Changing a nanobody against KapA

The target is the serine/threonine kinase associate protein KapA from Myxococcaceae, possibly a single domain of it.

Target sequence: MDMLPQPSRTLKFDGFWRWLQEHTQCILRCGSVDAMLYDHDDFHWVVLEEDRQHIIQVLKGKVLVGELVMAGREVTEVNVAPDPDSGTQGHFLVELMGGPKEDPQVLYHFIMAHGIDPAPGHKDLKH

Starting nanobody, numbered sequentially along the chain: EVQLVESGGGLVQPGGSLRLSCAASGSISSIKAMAWYRQAPGKGRELVAGITSDGTTDYADSVKGRFTISRDNAKNTLYLQMNSLRPEDTAVYYCAFEIEDPRFDGTVVYWGQGTLVTVSS

Co-folded model of the target and the binder:
């Protein structure tokens, strides 16, 4: 997992989560220190909240392929920057931070096909 | 898209002065606060000075009396006047604008790319 040298945006978790629910087609990768979910051409992503848990699912048709349950209450801030490993593709790294203020840790991350400020007229299409 | 560009960094002797500028461009809605942060090598980012939309300022104890934050509302530009510079002020300085964004039910903090200030004894 690549670390951000400097974020371009910092968001609150609840705002990011709400935004993500409307931009699931832009998710390329999601993970924690223990687990990774990757996009594929015939997959789609579901972002939902149940019993105060923040849940990311990857499905092929109606079949659940993978799931990540996030402890969203432990996320203190969300840092967004261009993904340095994407070259010219323009992907974004989103890091969900937690832990003590003096020693913040990346709890979860996303690689997104687009940033939070898409170009005017852009459609949210699976890339 | 909101973009922030810092300028005014450079090499200066101890006791010298520099003035940093941060110009915002793009579609800028309601600005709640603006601030300067700095990050020395191997250290965390720290708040240097902030100014809220009502003009209230706040300073880190280490810079009080030496640094002055100011703004030009008509130009969406933030300034930091740095006087009596010390080697411990050496860092990359970042500006940040806290801007209301209804897409996120709150504010988003936008960051510049940083400008290097080196105070060499």
């Amino acid at each position: 997992m690549d670390m951000l040298p400097q974020p371009s945006r910092t968001l609150k978790f609840d705002g990011f989560w709400r935004w993500l629910q409307e931009h699931t087609q832009c998710i390329l990768r999601c993970g924690s220190v223990d687990a990774m979910l990757y996009d594929h051409d015939d997959f789609h992503w579901v972002v939902l909240e149940e019993d105060r848990q923040h849940i990311i699912q990857v499905l092929k048709g109606k079949v659940l392929v993978g799931e990540l349950v996030m402890a969203g209450r432990e996320v203190t801030e969300v840092n967004v920057a261009p993904d340095p490993d994407s070259g010219t593709q323009g992907h974004f790294l989103v890091e969900l931070m937690g832990g003590p203020k003096e020693d913040p840790q990346v709890l979860y991350h996303f690689i997104m096909a687009h940033g939070i400020d898409p170009a005017p007229g852009h459609k949210d299409l699976k890339h | 898209e909101v973009q922030l560009v810092e300028s005014g960094g450079g090499l200066v002797q101890p006791g010298g002065s520099l003035r940093l500028s941060c110009a915002a461009s793009g579609s800028i809605s309601s600005i709640k606060a603006m601030a300067w942060y700095r990050q020395a090598p191997g250290k965390g980012r720290e708040l240097v000075a902030g100014i809220t939309s009502d003009g209230t300022t706040d300073y880190a104890d280490s810079v009080k009396g030496r640094f002055t934050i100011s703004r030009d509302n008509a130009k969406n530009t933030l300034y930091l006047q740095m006087n009596s510079l010390r080697p411990e002020d050496t860092a990359v300085y970042y500006c940040a604008f806290e801007i209301e964004d209804p897409r996120f039910d709150g504010t988003v903090v936008y960051w510049g790319q940083g400008t290097l200030v080196t105070v060499s004894s």

All structures and outcomes here are computed predictions, and none has been tested by experiment.

Problem: What happens when the binder's Pro102, in the CDR3 loop, changes to Tyr?

Solution: The change is predicted to be harmless, but no improvement. Proline has no stable contact, and tyrosine only grazes target Arg18. The starting design stays.

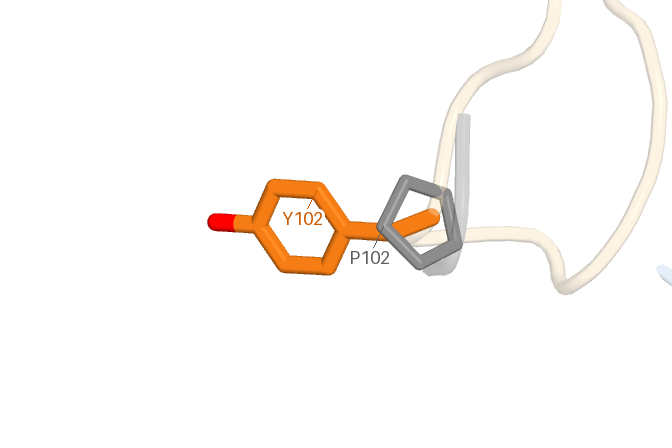
Pro102 to Tyr, with the old side chain gray and the new one orange; target residues, blue in close-ups, are too distant to appear. The close-ups each come from a single predicted structure, whose polar contacts are dashed; the text counts only contacts that most of the models share.

Problem: What about Pro102 to Asp?

Solution: Computed binding goes up, making this the best design so far. Neither residue holds a steady contact with the target, so contacts do not explain the gain.

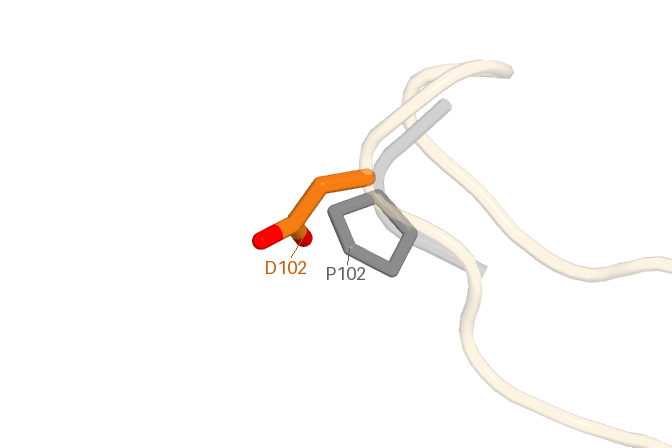
Pro102 to Asp, with no target residue nearby.

Problem: How does the binder fare with Ser29 to Gly in CDR1, plus Arg103 to Trp and Val109 to Leu in CDR3?

Solution: Computed binding drops sharply, and the design is discarded. Arg103 hydrogen-bonds to the backbone of target Ile116 and rests against Pro118, whereas Trp103 lies by the target's helix, at Arg18, Trp19 and Glu22. Leu109 keeps valine's backbone hydrogen bond with target Thr10 and adds packing there. Position 29 makes no lasting contact. No single change can be blamed.

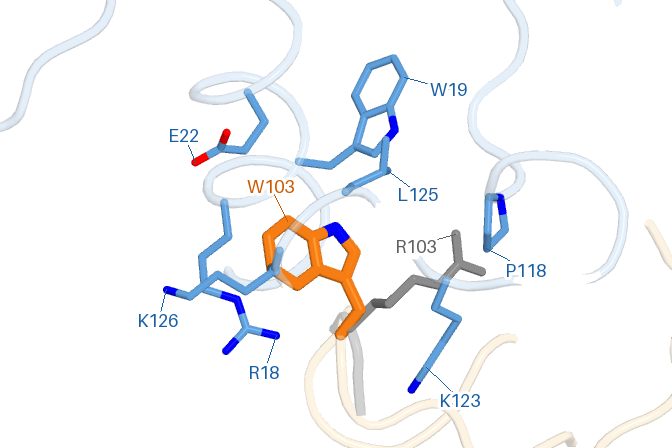
Arg103 to Trp, near target Arg18, Trp19, Glu22 and Pro118.

Problem: Suppose Arg103 to Trp and Val109 to Leu come with Asp101 to Glu, also in CDR3?

Solution: This combination is predicted to be helpful and becomes the best design so far. Trp103 now lies against the target loop of Ile116, Asp117 and Pro118, and Leu109 again packs against Thr10. The binder's Phe104 trades target Ile116 for Phe16. Position 101 has no steady contact before or after. The tryptophan's different placement may matter, but the changes share the credit.

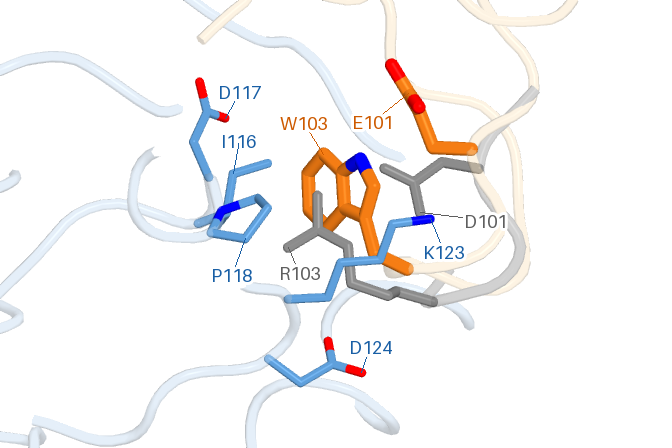
Arg103 to Trp and Asp101 to Glu, near target Ile116, Asp117 and Pro118.

Problem: What follows from Trp103 to Asp, Phe104 to Arg and Leu109 to Arg?

Solution: The set is predicted to be very harmful and is dropped. No reliable bound arrangement emerges. Charges replace greasy side chains, including Phe104, which nestles among target Leu11, Gly15, Phe16 and Trp19. That largely nonpolar patch probably accommodates charge poorly.

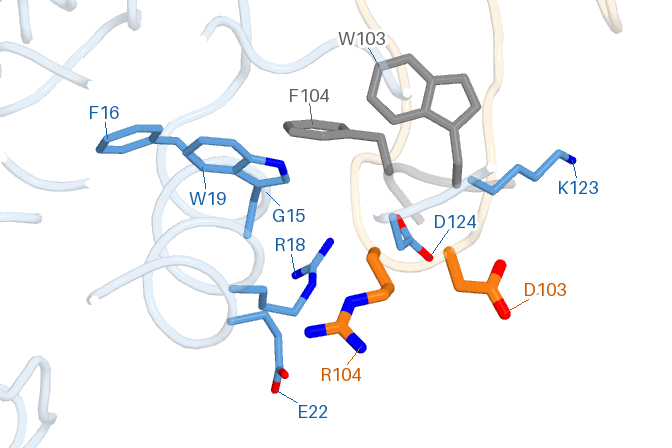
Phe104 to Arg and Trp103 to Asp, overlaid on the earlier pose near target Gly15, Phe16, Arg18 and Trp19.

Problem: Does Leu109 to Ile make a difference?

Solution: Computed binding is about level, so leucine stays. Isoleucine keeps both the backbone hydrogen bond and the packing with target Thr10, suggesting that either shape fits. Elsewhere, the binder's Arg45 gains a salt bridge to target Glu77, while Phe104 loses touch with target Phe16.

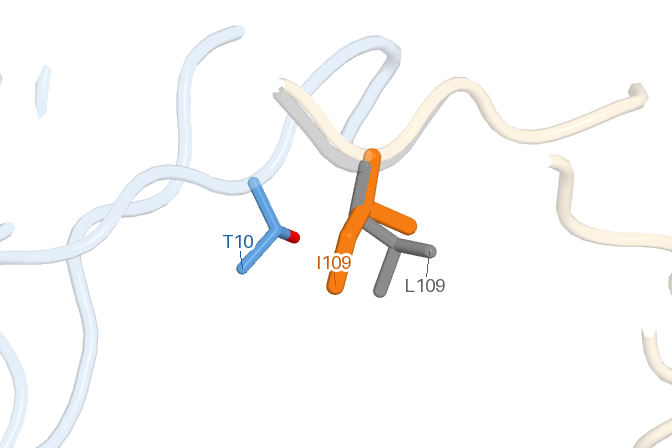
Leu109 to Ile, beside target Thr10.

Problem: What if Trp103 alone returns to Arg?

Solution: Computed binding falls steeply, and tryptophan is retained. Arginine recovers its hydrogen bond to the backbone of target Ile116, but gives up the ring's packing along that loop and approaches the likewise positive target Arg9. This comparison isolates position 103, where a broad aromatic surface seems to serve better than a positive charge.

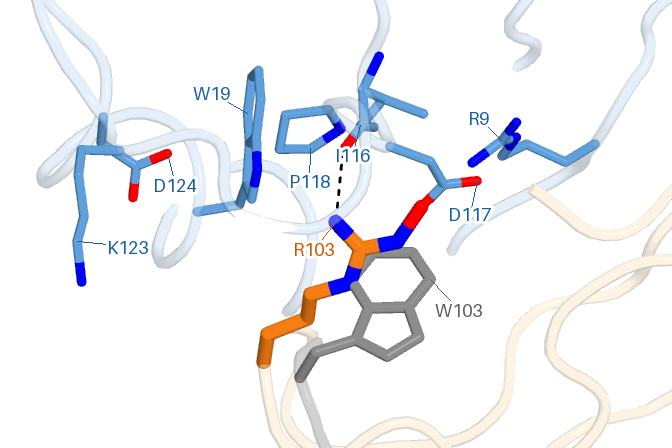
Trp103 to Arg, near target Arg9, Ile116, Asp117 and Pro118.

Problem: How does Val108 to Leu, in CDR3, turn out?

Solution: It is predicted to be very harmful, so valine stays. Valine sits against target Arg9 and Leu11, while the leucine design cannot be placed with confidence. Leucine may be too long for the space, or less suited to the extended backbone that valine favors.

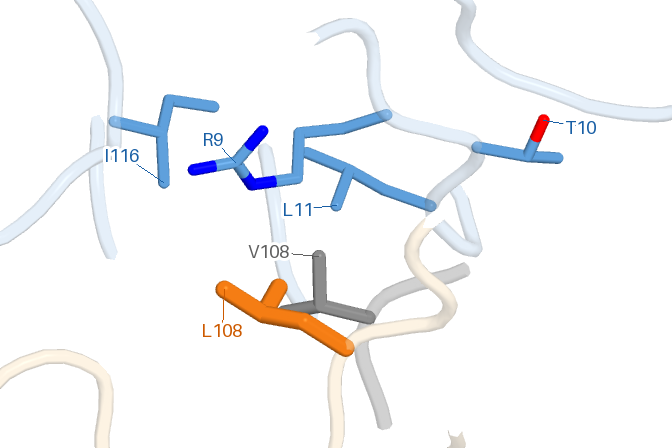
Val108 to Leu, near target Arg9, Thr10, Leu11 and Ile116.

Problem: What does Tyr110 to Lys, at the end of CDR3, do?

Solution: Computed binding goes far down, and the change is rejected. Tyrosine lies against target Arg9, a natural partner for an aromatic ring. With lysine the binding position becomes uncertain, plausibly because the ring is gone and positive charges would meet.

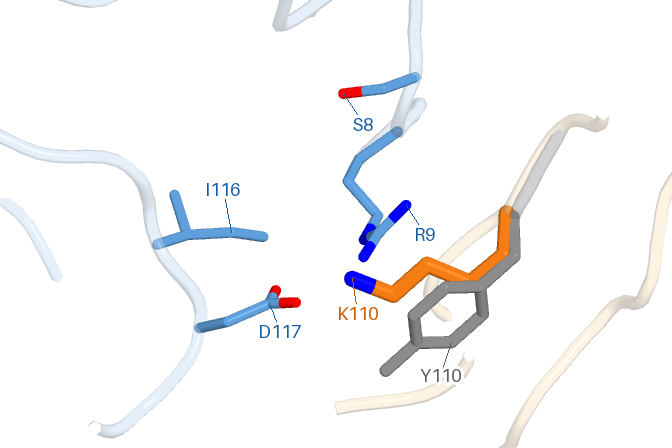
Tyr110 to Lys, overlaid on the earlier pose near target Ser8, Arg9, Ile116 and Asp117.

Problem: What comes of Trp103 to Gly, Phe104 to Gly and Leu109 to Phe?

Solution: Together they are predicted to be very harmful and are set aside. No dependable complex forms in the prediction. Glycines remove the rings that cover the target's loop and helix, and probably loosen CDR3. Phenylalanine's own effect near target Thr10 cannot be separated out.

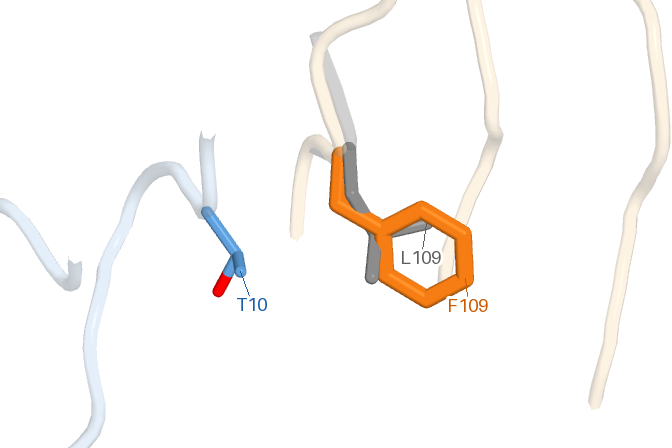
Leu109 to Phe, overlaid on the earlier pose beside target Thr10.

Problem: And Tyr110 to Arg?

Solution: Computed binding declines heavily, so tyrosine remains. As with lysine, there is no trustworthy placement. Arginine has a flat end that can stack, but it too would bring positive charge to target Arg9.

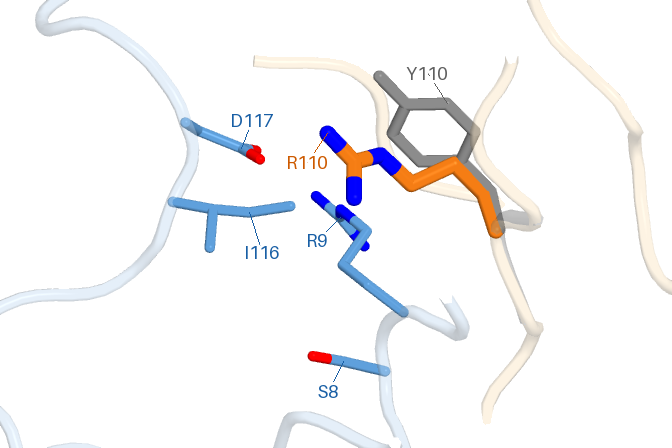
Tyr110 to Arg, overlaid on the earlier pose near target Ser8, Arg9, Ile116 and Asp117.

Problem: How do Phe104 to Ile, Leu109 to Ile and Tyr110 to Leu fare together?

Solution: Computed binding goes down, and none is kept. Ile104 still meets target Leu11, Gly15 and Trp19, but not Phe16. Ile109 keeps only the backbone bond to Thr10, and Leu110 still touches Arg9. The binder's Val108 also loses target Leu11. Thinner packing overall may explain the decline.

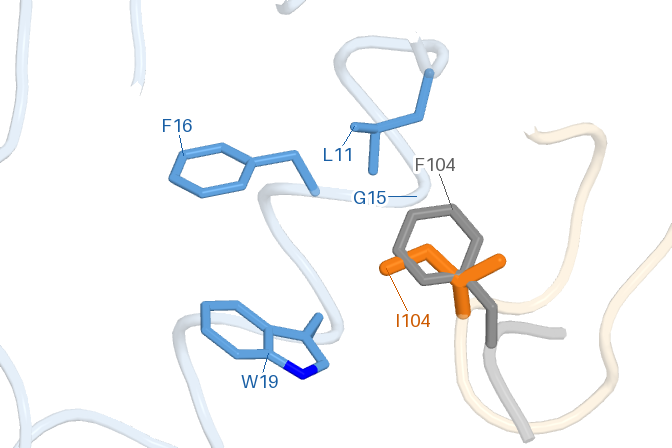
Phe104 to Ile, near target Leu11, Gly15, Phe16 and Trp19.

Problem: What is the effect of Phe104 to Glu?

Solution: It is predicted to be very harmful and is not adopted. Glutamate hydrogen-bonds to the backbone of target Lys12 and still touches Gly15, but abandons Leu11, Phe16 and Trp19. The polar bond apparently cannot replace that nonpolar packing.

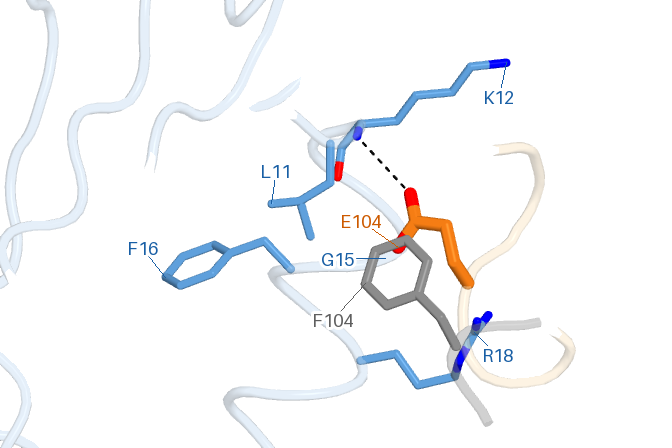
Phe104 to Glu, with the old binder overlaid on the new pose near target Leu11, Lys12, Gly15 and Phe16.

Problem: What about Ser29 to Gly on its own?

Solution: The change is predicted to be helpful, giving a new best design so far. Neither residue steadily touches the target, and the binder's Asp105 loses a backbone hydrogen bond to target Arg18, so contacts leave the gain unexplained. The same change appeared in an earlier, much poorer combination, a reminder that a group's result need not describe each member.

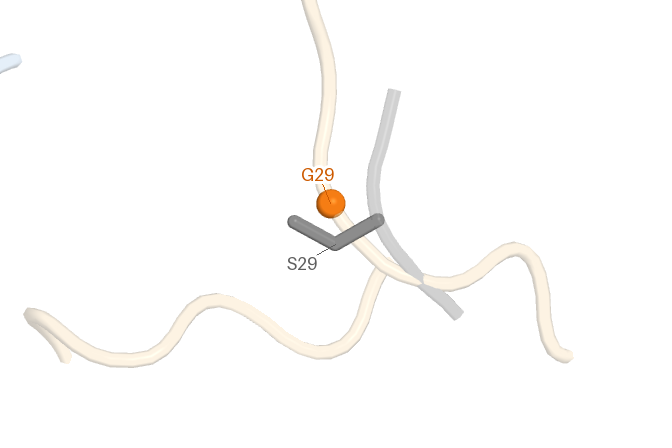
Ser29 to Gly, with no target residue nearby.

Problem: Where does Phe104 to Leu lead?

Solution: Computed binding goes down sharply, and phenylalanine stays. Leucine reaches target Leu11, Gly15 and Trp19, but not Phe16. That contact also vanished harmlessly with Leu109 to Ile, so the ring's overall size and flat shape are the likelier explanation.

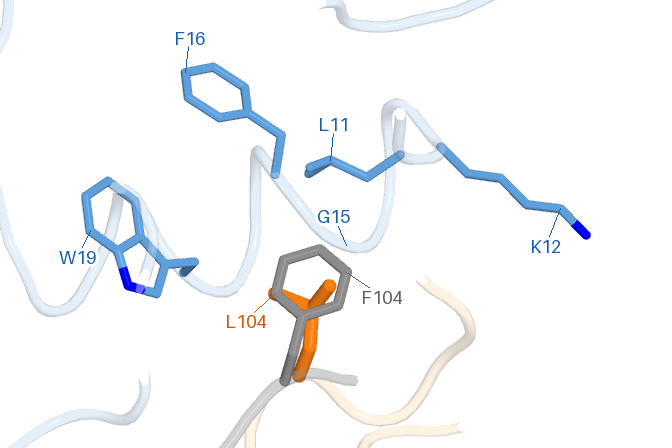
Phe104 to Leu, near target Leu11, Gly15, Phe16 and Trp19.

Problem: What happens with Asp105 to Glu, Leu109 to Pro and Tyr110 to Val, all in CDR3?

Solution: The combination is predicted to be very harmful and is discarded. Its position on the target is unresolved. Proline lacks the amide hydrogen used in backbone pairing, so it may disrupt the link to target Thr10. The other changes could disturb Asp105's salt bridge with target Arg18 and Tyr110's packing against Arg9.

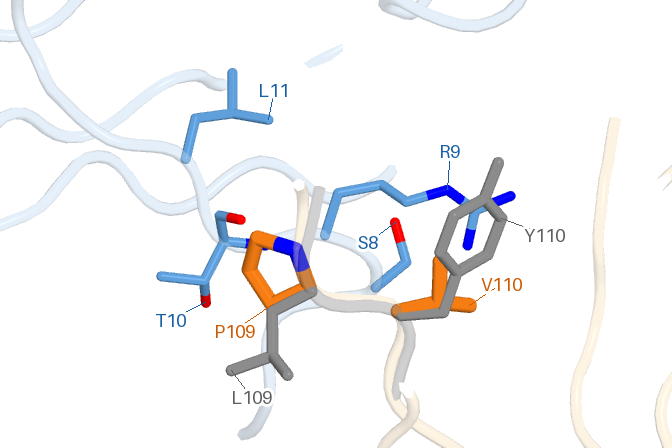
Leu109 to Pro and Tyr110 to Val, overlaid on the earlier pose near target Ser8, Arg9, Thr10 and Leu11.

Problem: What results from Phe104 to Met, Asp105 to Glu and Tyr110 to Ile?

Solution: Computed binding falls a long way, and the design is dropped. Glu105 preserves the salt bridge to target Arg18 and Ile110 still touches Arg9, but Met104 keeps only Leu11 and Gly15, losing Phe16 and Trp19. Position 104 is a reasonable suspect, though it is not isolated here.

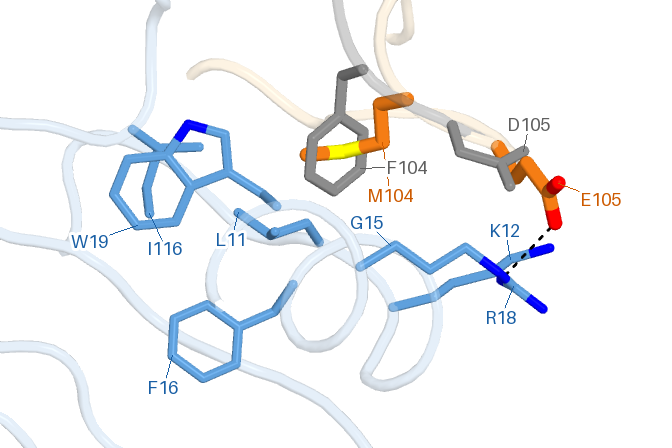
Phe104 to Met and Asp105 to Glu, near target Leu11, Gly15, Phe16, Arg18 and Trp19.

The best design overall carries Ser29 to Gly, Asp101 to Glu, Pro102 to Asp, Arg103 to Trp and Val109 to Leu. Its computed binding is far above the start's, with a confidently predicted interface.

Final sequence: EVQLVESGGGLVQPGGSLRLSCAASGSIGSIKAMAWYRQAPGKGRELVAGITSDGTTDYADSVKGRFTISRDNAKNTLYLQMNSLRPEDTAVYYCAFEIEEDWFDGTVLYWGQGTLVTVSS

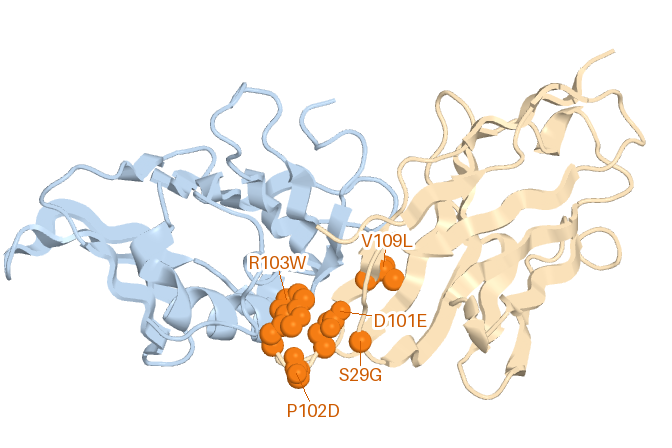
The final complex, with the target pale blue, the binder pale orange and the changed side chains as orange spheres.

The predictions favor a binder that pairs its backbone with the target's strand, through position 109 at Thr10 and framework Trp111 at Ser8. Leucine or isoleucine suits 109, flanked by compact Val108 against target Arg9 and Leu11 and by Tyr110 against Arg9. They also favor tryptophan at 103 against the target's Ile116 to Pro118 loop, and phenylalanine at 104 among Leu11, Gly15, Phe16 and Trp19. Asp105 supplies a negative partner for target Arg18, while Gly29 and Asp102 help without steady contact.

The predictions disfavor positive charge at 103 or 110 near target Arg9, leucine at 108, and charged or smaller side chains at 104. Proline at 109, seen only in combination, is also a likely risk to the backbone pairing.